# Nanobody variants against the RelE toxin

Target, addiction module toxin RelE from Bacteria: MAWTIDFDKKAKKEFASLEKSAQNQIDKFLLKLMKSVNPRQFGEALKGNMQSFWRYRVGDYRLICSIHDKVLIVVVLRVKHRKEVYKKNI

Starting nanobody, the first template, numbered sequentially along the chain shown: EVQLVESGGGLVQPGGSLRLSCAASGYTFSSYSMGWYRQAPGKGREFVAAITRGSSTVYADSVKGRFTISRDNSKNTVYLQMNSLRAEDTAVYYCAAINFYNNGKMYWGQGTQVTVSS

Computed backbone of the complex, before any changes:
Amino acid sequence: MAWTIDFDKKAKKEFASLEKSAQNQIDKFLLKLMKSVNPRQFGEALKGNMQSFWRYRVGDYRLICSIHDKVLIVVVLRVKHRKEVYKKNI
Amino acid sequence: EVQLVESGGGLVQPGGSLRLSCAASGYTFSSYSMGWYRQAPGKGREFVAAITRGSSTVYADSVKGRFTISRDNSKNTVYLQMNSLRAEDTAVYYCAAINFYNNGKMYWGQGTQVTVSS
Repeated sequence: MAWTIDFDKKAKKEFASLEKSAQNQIDKFLLKLMKSVNPRQFGEALKGNMQSFWRYRVGDYRLICSIHDKVLIVVVLRVKHRKEVYKKNI
Repeated sequence: EVQLVESGGGLVQPGGSLRLSCAASGYTFSSYSMGWYRQAPGKGREFVAAITRGSSTVYADSVKGRFTISRDNSKNTVYLQMNSLRAEDTAVYYCAAINFYNNGKMYWGQGTQVTVSS
């Protein structure tokens, strides 16, 4: 079976606020992940850590995910715009 | 209850064409990505093609340029146009409904046989 994709509640809300074109772009990428043998190949581990979280670049957006090999699930945790540097005071 | 019913399979000569249809019911069709998978004898089920809610498409490398997936939301139907068929395309073809945003649930049809033989 292919990988299963799931969304955390926060990521669902972030995704729902996007324009339809961005949503469709992300949907297309998720289909690519779901059909892949190795979902890690399309992204990179988050800075300073190789095991827990993975980042994917999809157009102007970044998906932060956790990858669960034992159950073959990728959980989308965040959907952030590339211009959205983590804001310390916003 | 979600139901997916495939049709349009059959026996065809190499180089020929077939058009598969998948009629969907029991859910909001426009809210799902739709896909086609296939399973040849003695092999696992493999991805063939998928189409997003916004009609963007993804294809397996083995079928790119030969197969076209499409959808008609007014008829709750997804199609797979298969051209330039080859013996290795012989398989049972399954329709799938995919909703990433509802715990990644997939729904499957019963399958339709496609046989490419001279």

Every structure and every binding effect below is computed; none has been measured.

## Thr52Ile, Gly54Ile and Ser55Ile

All three mutations fall in CDR2. In the template, Thr52 hydrogen-bonds to the target's Asn24 and rests against its Asp27 and Lys28. Gly54 offers a backbone hydrogen bond to Asn24, and Ser55 only grazes that residue.

Seemingly, this variant's affinity for the target, compared with that of the template, is much lower; that is the prediction, and the template stays. The model finds no dependable placement for the new side chains, so their contacts cannot be read. A likely reason is that three bulky, greasy residues suit a polar patch poorly.

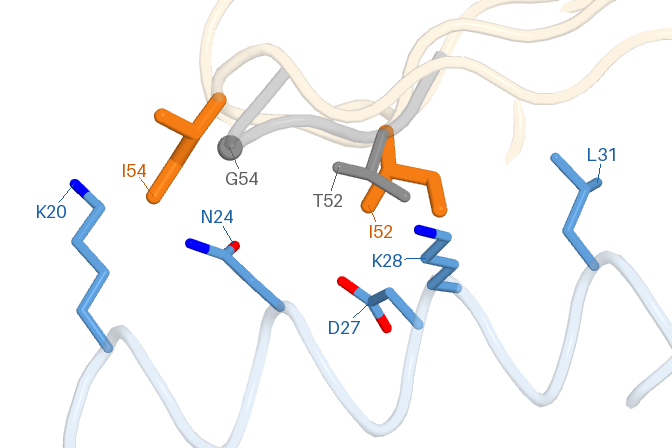
Thr52Ile and Gly54Ile near target residues Lys20, Asn24, Asp27, Lys28 and Leu31, with the old side chains in gray, the new ones in orange and the target in blue. Here and below, any dashes link polar atoms that lie close in one sampled model; the description keeps to bonds found in a majority of the models.

## Ser56Asn and Asn103Leu

Ser56, in CDR2, hydrogen-bonds to the target's Asn24 and lies against its Lys28. Asn103, in CDR3, holds the target's Asp6 through a backbone hydrogen bond.

After Ser56Asn and Asn103Leu, the binder is predicted to bind far more loosely, and the template is kept. The modelled complex is too uncertain to show what replaces the old contacts. Leucine puts a greasy side chain near the charged Asp6, which may contribute, but the two mutations cannot be separated.

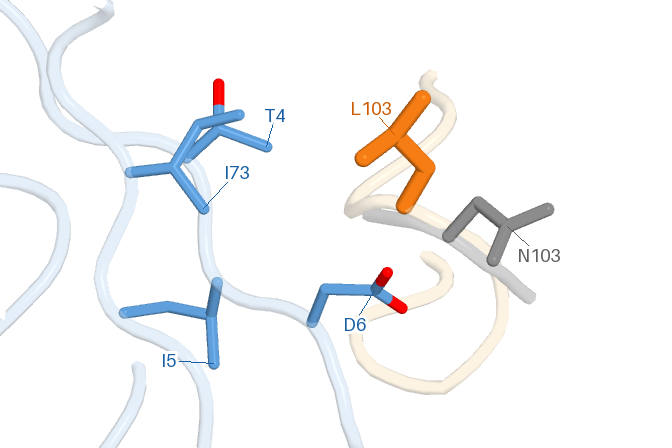
Asn103Leu beside target residues Thr4, Ile5, Asp6 and Ile73.

## Ile98Phe and Phe100Trp

Both positions are in CDR3. Ile98 sits against the target's Met34, while Phe100 fills a greasy area formed by Ile5, Leu30, Leu31 and Met34.

If Ile98Phe and Phe100Trp are applied to the binder, binding is predicted to go down, so the template is unchanged. Phe98 now meets Leu31 instead of Met34. Trp100 keeps all the old contacts, adds Phe7 and Asp27, and hydrogen-bonds to Asp27. In exchange, the binder's Tyr101 loses its own hydrogen bond to Asp27, and Ser56 leaves Lys28. Perhaps the larger rings displace their neighbors, though the contacts alone don't settle it.

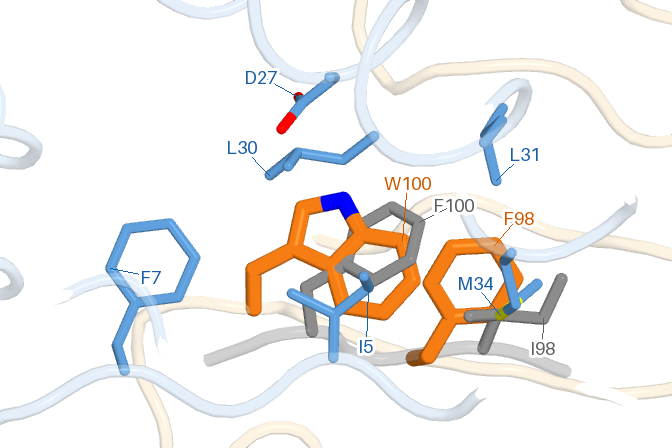
Ile98Phe and Phe100Trp among target residues Ile5, Phe7, Asp27, Leu30, Leu31 and Met34.

## Thr52Asp, Arg53Phe and Gly104Tyr

Thr52 keeps its CDR2 contacts with the target's Asn24, Asp27 and Lys28. Its neighbor Arg53 forms a salt bridge with Asp27. In CDR3, Gly104 pairs backbone to backbone with the target's Ile5.

Seemingly, this variant's affinity, compared with that of the template, is much lower by prediction, and the template stands. No new contact can be trusted here. Charge offers a plausible reason: one mutation removes the positive partner of Asp27, and another brings a second negative charge close to it.

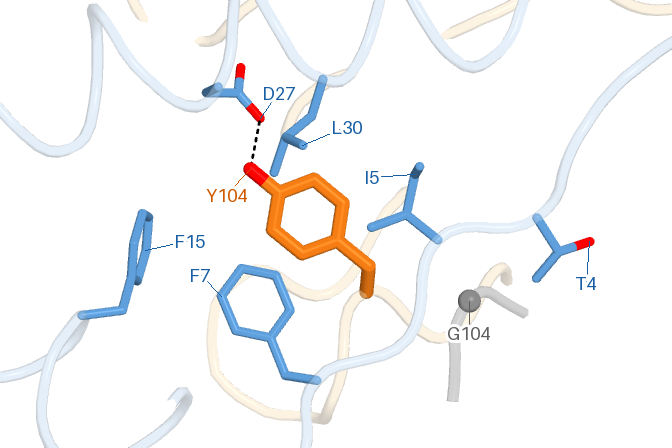
Gly104Tyr beside target residues Thr4, Ile5, Phe7, Phe15, Asp27 and Leu30.

## Ser33Ala and Thr52Ser

Ser33, in CDR1, makes only slight contact with the target's Leu31. Thr52 is the CDR2 residue bonded to Asn24 and resting on Asp27 and Lys28.

After Ser33Ala and Thr52Ser, the binder is predicted to bind more loosely, and the template remains. Ala33 touches Leu31 as lightly as before. Ser52 is left with faint contacts to Asp27 and Leu31, and the hydrogen bonds from Gly54 and Ser56 to Asn24 disappear too. Tyr59 gains a backbone hydrogen bond to the target's Lys35. Serine lacks threonine's methyl group, so it may anchor this stretch less well.

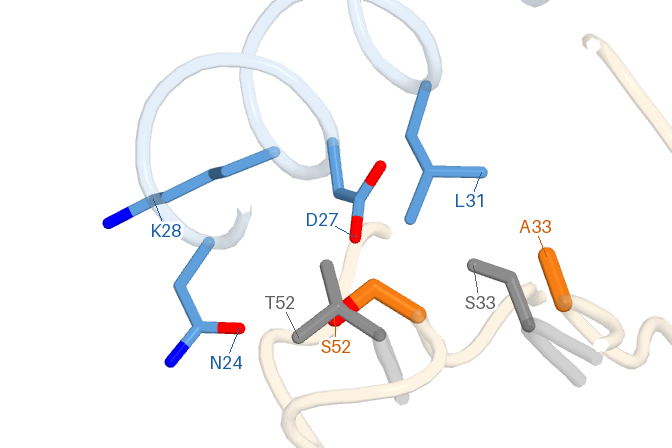
Ser33Ala and Thr52Ser near target residues Asn24, Asp27, Lys28 and Leu31.

## Thr52Ile, Ser56His and Tyr101Phe

Thr52 and Ser56 both hydrogen-bond to the target's Asn24 from CDR2. Tyr101, in CDR3, lies against the target's Phe7, Phe15, Asp27 and Leu30, hydrogen-bonds to Asp27, and makes a backbone hydrogen bond to Lys12.

If these three mutations are applied to the binder, binding is predicted to go down sharply; the template is retained. The model cannot place the altered interface reliably. Phenylalanine lacks the tyrosine hydroxyl and isoleucine lacks the threonine one, so lost polar contacts are a reasonable suspicion, with no single mutation to blame.

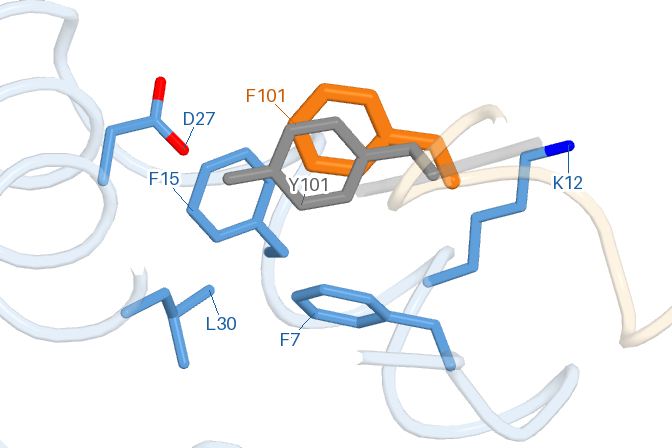
Tyr101Phe among target residues Phe7, Lys12, Phe15, Asp27 and Leu30.

## Ser56Asn and Ile98Val

Ser56 bonds to the target's Asn24 and rests on Lys28 from CDR2. Ile98, in CDR3, leans on Met34.

Seemingly, this variant's affinity for the target, compared with that of the template, is much lower, again as a prediction. The template does not change. Both replacements are chemically mild, and with the new pose unresolved, the contacts give no explanation for so large a drop.

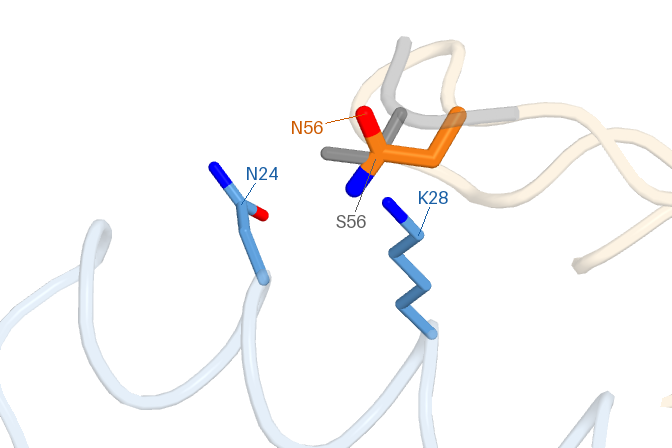
Ser56Asn near target residues Asn24 and Lys28.

## Ile98Asn and Met106Glu

These two CDR3 residues both approach the target's Met34: Ile98 rests against it, and Met106 just reaches it.

After Ile98Asn and Met106Glu, the binder is expected to bind far more loosely, and the template holds. The new side chains have no trustworthy position in the model. The probable reason is polarity, since an amide and a negative charge replace two greasy side chains beside a greasy methionine.

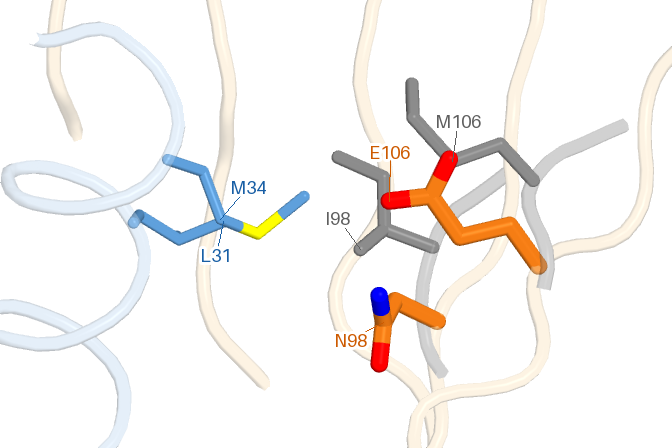
Ile98Asn and Met106Glu near target residues Leu31 and Met34.

## Val58Ile and Ile98Phe

Val58, at the end of CDR2, lies against the target's Lys28, Leu31 and Lys35. Ile98 covers Met34 from CDR3.

If Val58Ile and Ile98Phe are applied to the binder, binding is predicted to fall a long way, leaving the template as it is. The model gives no reliable view of the new contacts. Both side chains grow while staying nonpolar, so crowding is possible, but nothing here confirms it.

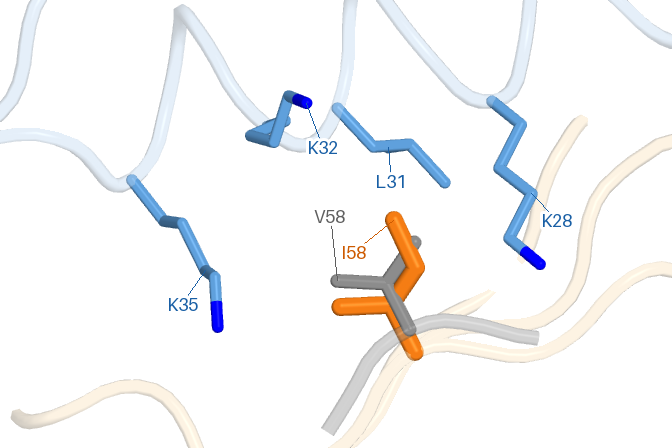
Val58Ile near target residues Lys28, Leu31, Lys32 and Lys35.

## Ser31Thr and Ile98Val

Ser31, in CDR1, has no lasting contact with the target. Ile98 has its usual place against the target's Met34.

Seemingly, this variant's affinity, compared with that of the template, is lower by prediction, and the template carries on. Thr31 also stays clear of the target, and Val98 loses hold of Met34. Two backbone hydrogen bonds vanish as well, from Tyr101 to Lys12 and from Asn103 to Asp6. Valine is shorter than isoleucine and may fall short of Met34 in this setting.

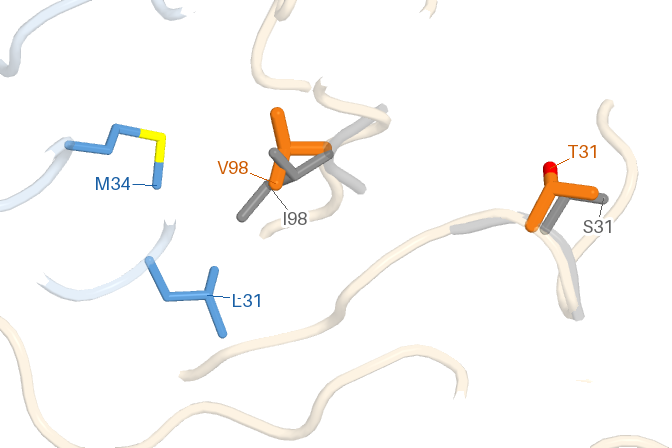
Ser31Thr and Ile98Val near target residues Leu31 and Met34.

## Gly54Asn, Ser56Thr and Phe100Leu

In CDR2, Gly54 gives a backbone hydrogen bond to the target's Asn24, and Ser56 bonds to the same residue while resting on Lys28. Phe100, in CDR3, covers Ile5, Leu30, Leu31 and Met34.

After these three mutations, the binder is predicted to bind more loosely, so the template is not replaced. Asn54 touches Asn24 without the hydrogen bond, while Thr56 keeps everything Ser56 had. Leu100 meets Asp27, Leu30 and Leu31 but lets go of Ile5 and Met34. Ser33 now settles against Leu31. Leucine is smaller than phenylalanine and has no ring, which may explain the thinner cover.

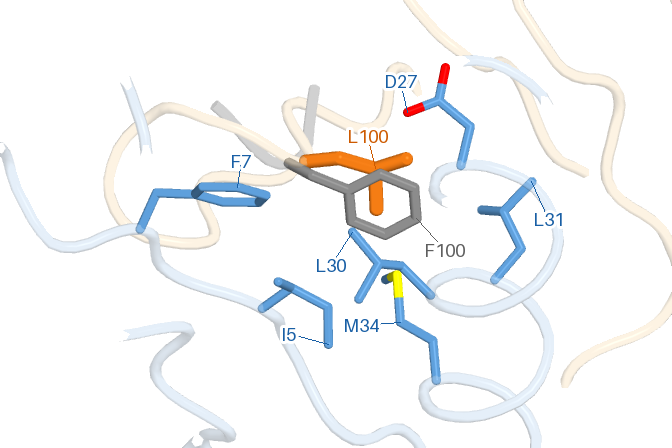
Phe100Leu among target residues Ile5, Phe7, Asp27, Leu30, Leu31 and Met34.

## Ser33Asn and Tyr101Met

Ser33 brushes the target's Leu31 from CDR1. Tyr101, in CDR3, contacts Phe7, Phe15, Asp27 and Leu30, with a side-chain hydrogen bond to Asp27 and a backbone one to Lys12.

If Ser33Asn and Tyr101Met are applied to the binder, binding is predicted to go up, and both mutations enter the template. Asn33 now lies against Asp27 and Leu31. Met101 keeps Phe7, Phe15 and the backbone bond to Lys12, but gives up Asp27 and Leu30. Asn103 trades its bond to Asp6 for one to Lys12, and Val58 leaves Leu31. Possibly the polar Asn33 makes up for the lost tyrosine contact at Asp27, though the pair cannot be split.

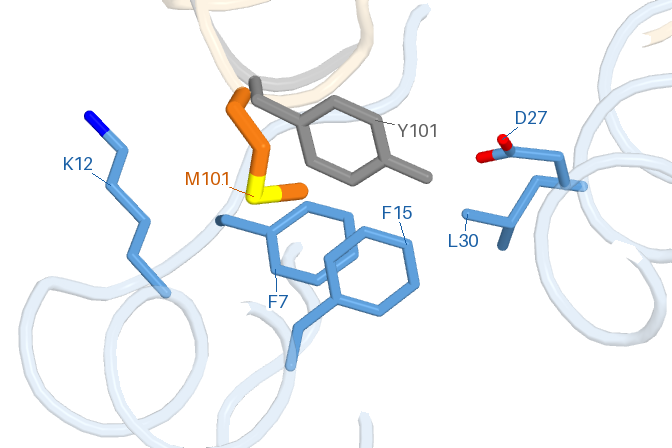
Tyr101Met among target residues Phe7, Lys12, Phe15, Asp27 and Leu30.

## Asn33His and Arg53Leu

In the current template, Asn33 rests on the target's Asp27 and Leu31. Arg53 hydrogen-bonds to Gln23 and forms a salt bridge with Asp27.

Seemingly, this variant's affinity for the target, compared with that of the template, is about the same by prediction, and the template is kept. His33 hydrogen-bonds to Asp27, whereas Leu53 has no stable partner. Asn103 loses its bond to Lys12, Tyr59 gains a backbone bond to Lys35, and the binder's Lys64 comes near the like-charged Lys35. The new histidine bond may offset the lost salt bridge.

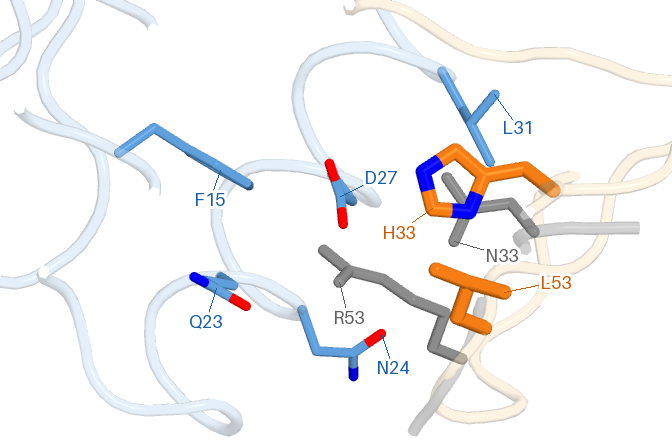
Asn33His and Arg53Leu near target residues Phe15, Gln23, Asn24, Asp27 and Leu31.

## Val58Met and Asn103Thr

Val58 now touches the target's Lys28 and Lys35, and Asn103 hydrogen-bonds to Lys12.

After Val58Met and Asn103Thr, the binder is predicted to bind about as before, and the template goes forward unaltered. Met58 spreads over Lys28, Leu31, Lys32 and Lys35, but Ala50 loses Leu31. Thr103 exchanges the Lys12 bond for contact with Asp6, and Met101 also reaches Ala16. The longer methionine covers more, and the losses elsewhere may cancel that gain.

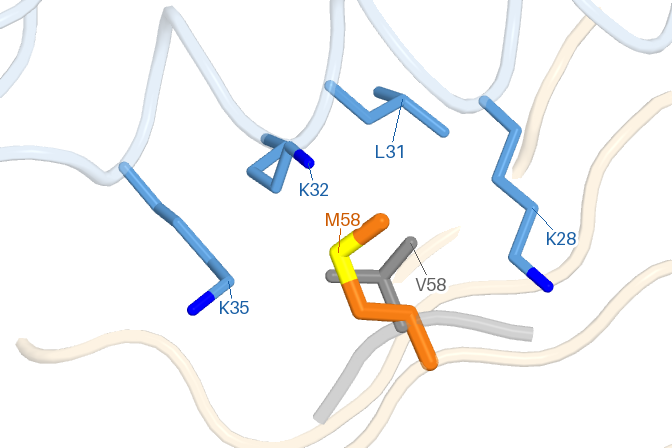
Val58Met near target residues Lys28, Leu31, Lys32 and Lys35.

## Asn33Ala and Phe100Tyr

Asn33 rests on the target's Asp27 and Leu31. Phe100 now covers Ile5, Phe7, Asp27, Leu30, Leu31 and Met34.

If Asn33Ala and Phe100Tyr are applied to the binder, binding is predicted to go down sharply, and the template stays. Ala33 has no firm contact, and Tyr100 retains Ile5, Phe7, Leu30 and Met34 but not Asp27 or Leu31. Val58 regains Leu31. Alanine cannot offer asparagine's polar group near Asp27, which may matter, yet the surviving contacts don't account for the size of the fall.

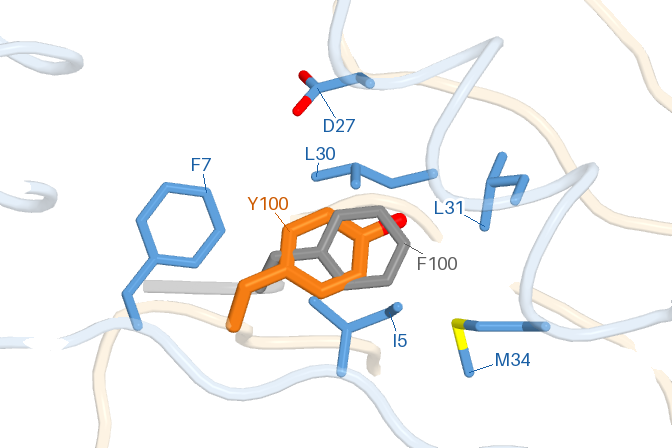
Phe100Tyr among target residues Ile5, Phe7, Asp27, Leu30, Leu31 and Met34.

## Arg53Tyr and Val58Trp

Arg53 reaches the target's Gln23 and pairs with Asp27, while Val58 lies along Lys28 and Lys35.

Seemingly, this variant's affinity, compared with that of the template, is much lower by prediction, so the template is unchanged. The interface is not modelled with enough certainty to describe. Losing the positive charge opposite Asp27 could hurt, as could the much larger residue at 58; this variant can't tell them apart.

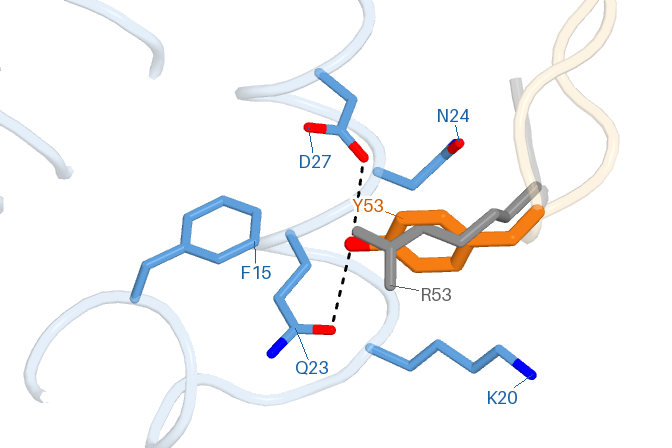
Arg53Tyr near target residues Phe15, Lys20, Gln23, Asn24 and Asp27.

## Ile98Leu and Asn102Glu

In this template, Ile98 only skims the target's Leu31, and its CDR3 neighbor Asn102 has no settled contact.

After Ile98Leu and Asn102Glu, the binder is predicted to bind more tightly, and both mutations join the template. Leu98 now sits against Met34, while Glu102 remains without a clear partner. Leucine's differently branched side chain may fit Met34 better, but a contribution from Glu102 cannot be excluded.

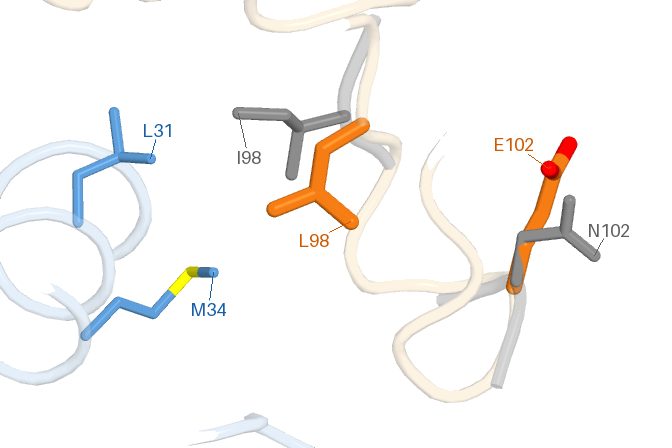
Ile98Leu and Asn102Glu near target residues Leu31 and Met34.

## Arg53Trp, Thr57Pro and Met106Leu

Arg53 holds the target's Asp27 by a salt bridge. Thr57, also in CDR2, scarcely meets Lys28, and Met106, in CDR3, scarcely meets Met34.

If these three mutations are applied to the binder, binding is predicted to go up, and all three are carried forward. Trp53 spreads over Lys20, Gln23 and Asn24 and hydrogen-bonds to Asp27. Asn33 also gains a hydrogen bond to Asp27. Pro57 and Leu106 touch as little as their predecessors. Tryptophan's broad surface, with a polar group for Asp27, plausibly more than replaces the salt bridge.

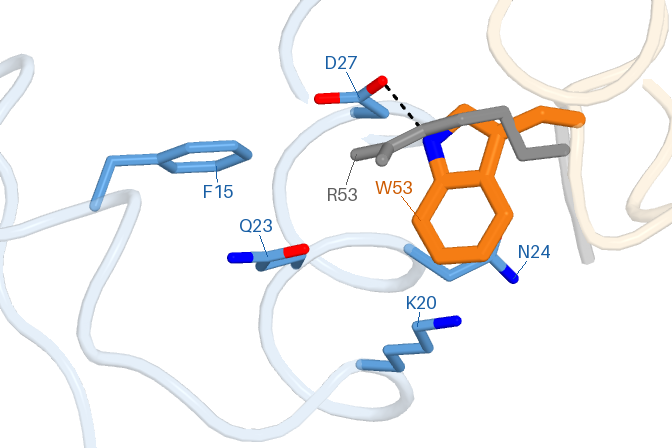
Arg53Trp near target residues Phe15, Lys20, Gln23, Asn24 and Asp27.

## Val58Gln, Leu98Val and Lys105Arg

Val58 lies on the target's Lys28 and Lys35, Leu98 on Met34, and Lys105, in CDR3, has no firm partner.

Seemingly, this variant's affinity for the target, compared with that of the template, is about the same by prediction, and the template stays. The side chain of Gln58 hydrogen-bonds to the backbone of Lys28, Val98 keeps Met34, and Arg105 lightly meets Thr4. Leu106 gains Met34, but Ala50 loses Leu31, Thr52 loses Asp27, and Asn103 loses its bond to Lys12. Gains and losses seem to balance.

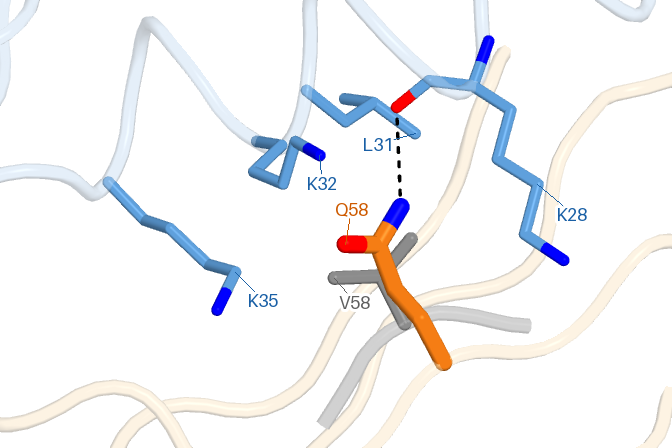
Val58Gln near target residues Lys28, Leu31, Lys32 and Lys35.

## The final design

The best design is the last template, carrying Ser33Asn, Arg53Trp, Thr57Pro, Ile98Leu, Tyr101Met, Asn102Glu and Met106Leu. It is predicted to bind far better than the starting nanobody.

Final nanobody: EVQLVESGGGLVQPGGSLRLSCAASGYTFSSYNMGWYRQAPGKGREFVAAITWGSSPVYADSVKGRFTISRDNSKNTVYLQMNSLRAEDTAVYYCAALNFMENGKLYWGQGTQVTVSS

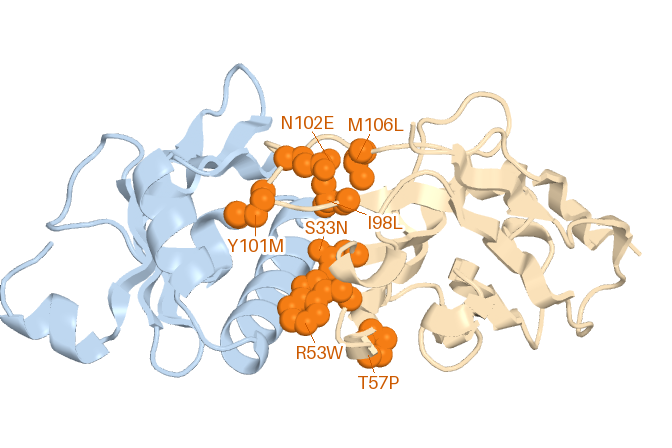
The whole final complex, with the target in pale blue, the binder in pale orange and the side chains that differ from the start as orange spheres.

## What this target wants from a binder

The predictions favor a polar CDR2 facing the target's Asn24, Asp27 and Lys28. Thr52 and Ser56 serve well there. Every variant that changes Thr52 is predicted to be weaker, though always alongside other mutations. At 56, threonine preserves the contacts, while asparagine and histidine appear only in variants that fare much worse.

Asp27 seems to reward a polar or positively charged partner. Asparagine at 33 and tryptophan at 53 both hydrogen-bond to it in the final design. Position 53 is not simply a place for any aromatic residue, since phenylalanine and tyrosine appear there in failing combinations.

In CDR3, the predictions favor phenylalanine at 100, against Ile5, Phe7, Leu30, Leu31 and Met34; tryptophan, leucine and tyrosine all come with weaker predicted binding. Position 98 wants a nonpolar side chain of moderate size for Met34. Leucine looks best, valine gives mixed results, and asparagine and phenylalanine are best avoided. Methionine at 101 suits Phe7 and Phe15. Position 58 seems more forgiving, as methionine and glutamine are both tolerated in company, though isoleucine and tryptophan appear only in much weaker variants.

Most of these mutations were tested together, so each lesson is a lead to test singly, not a settled rule.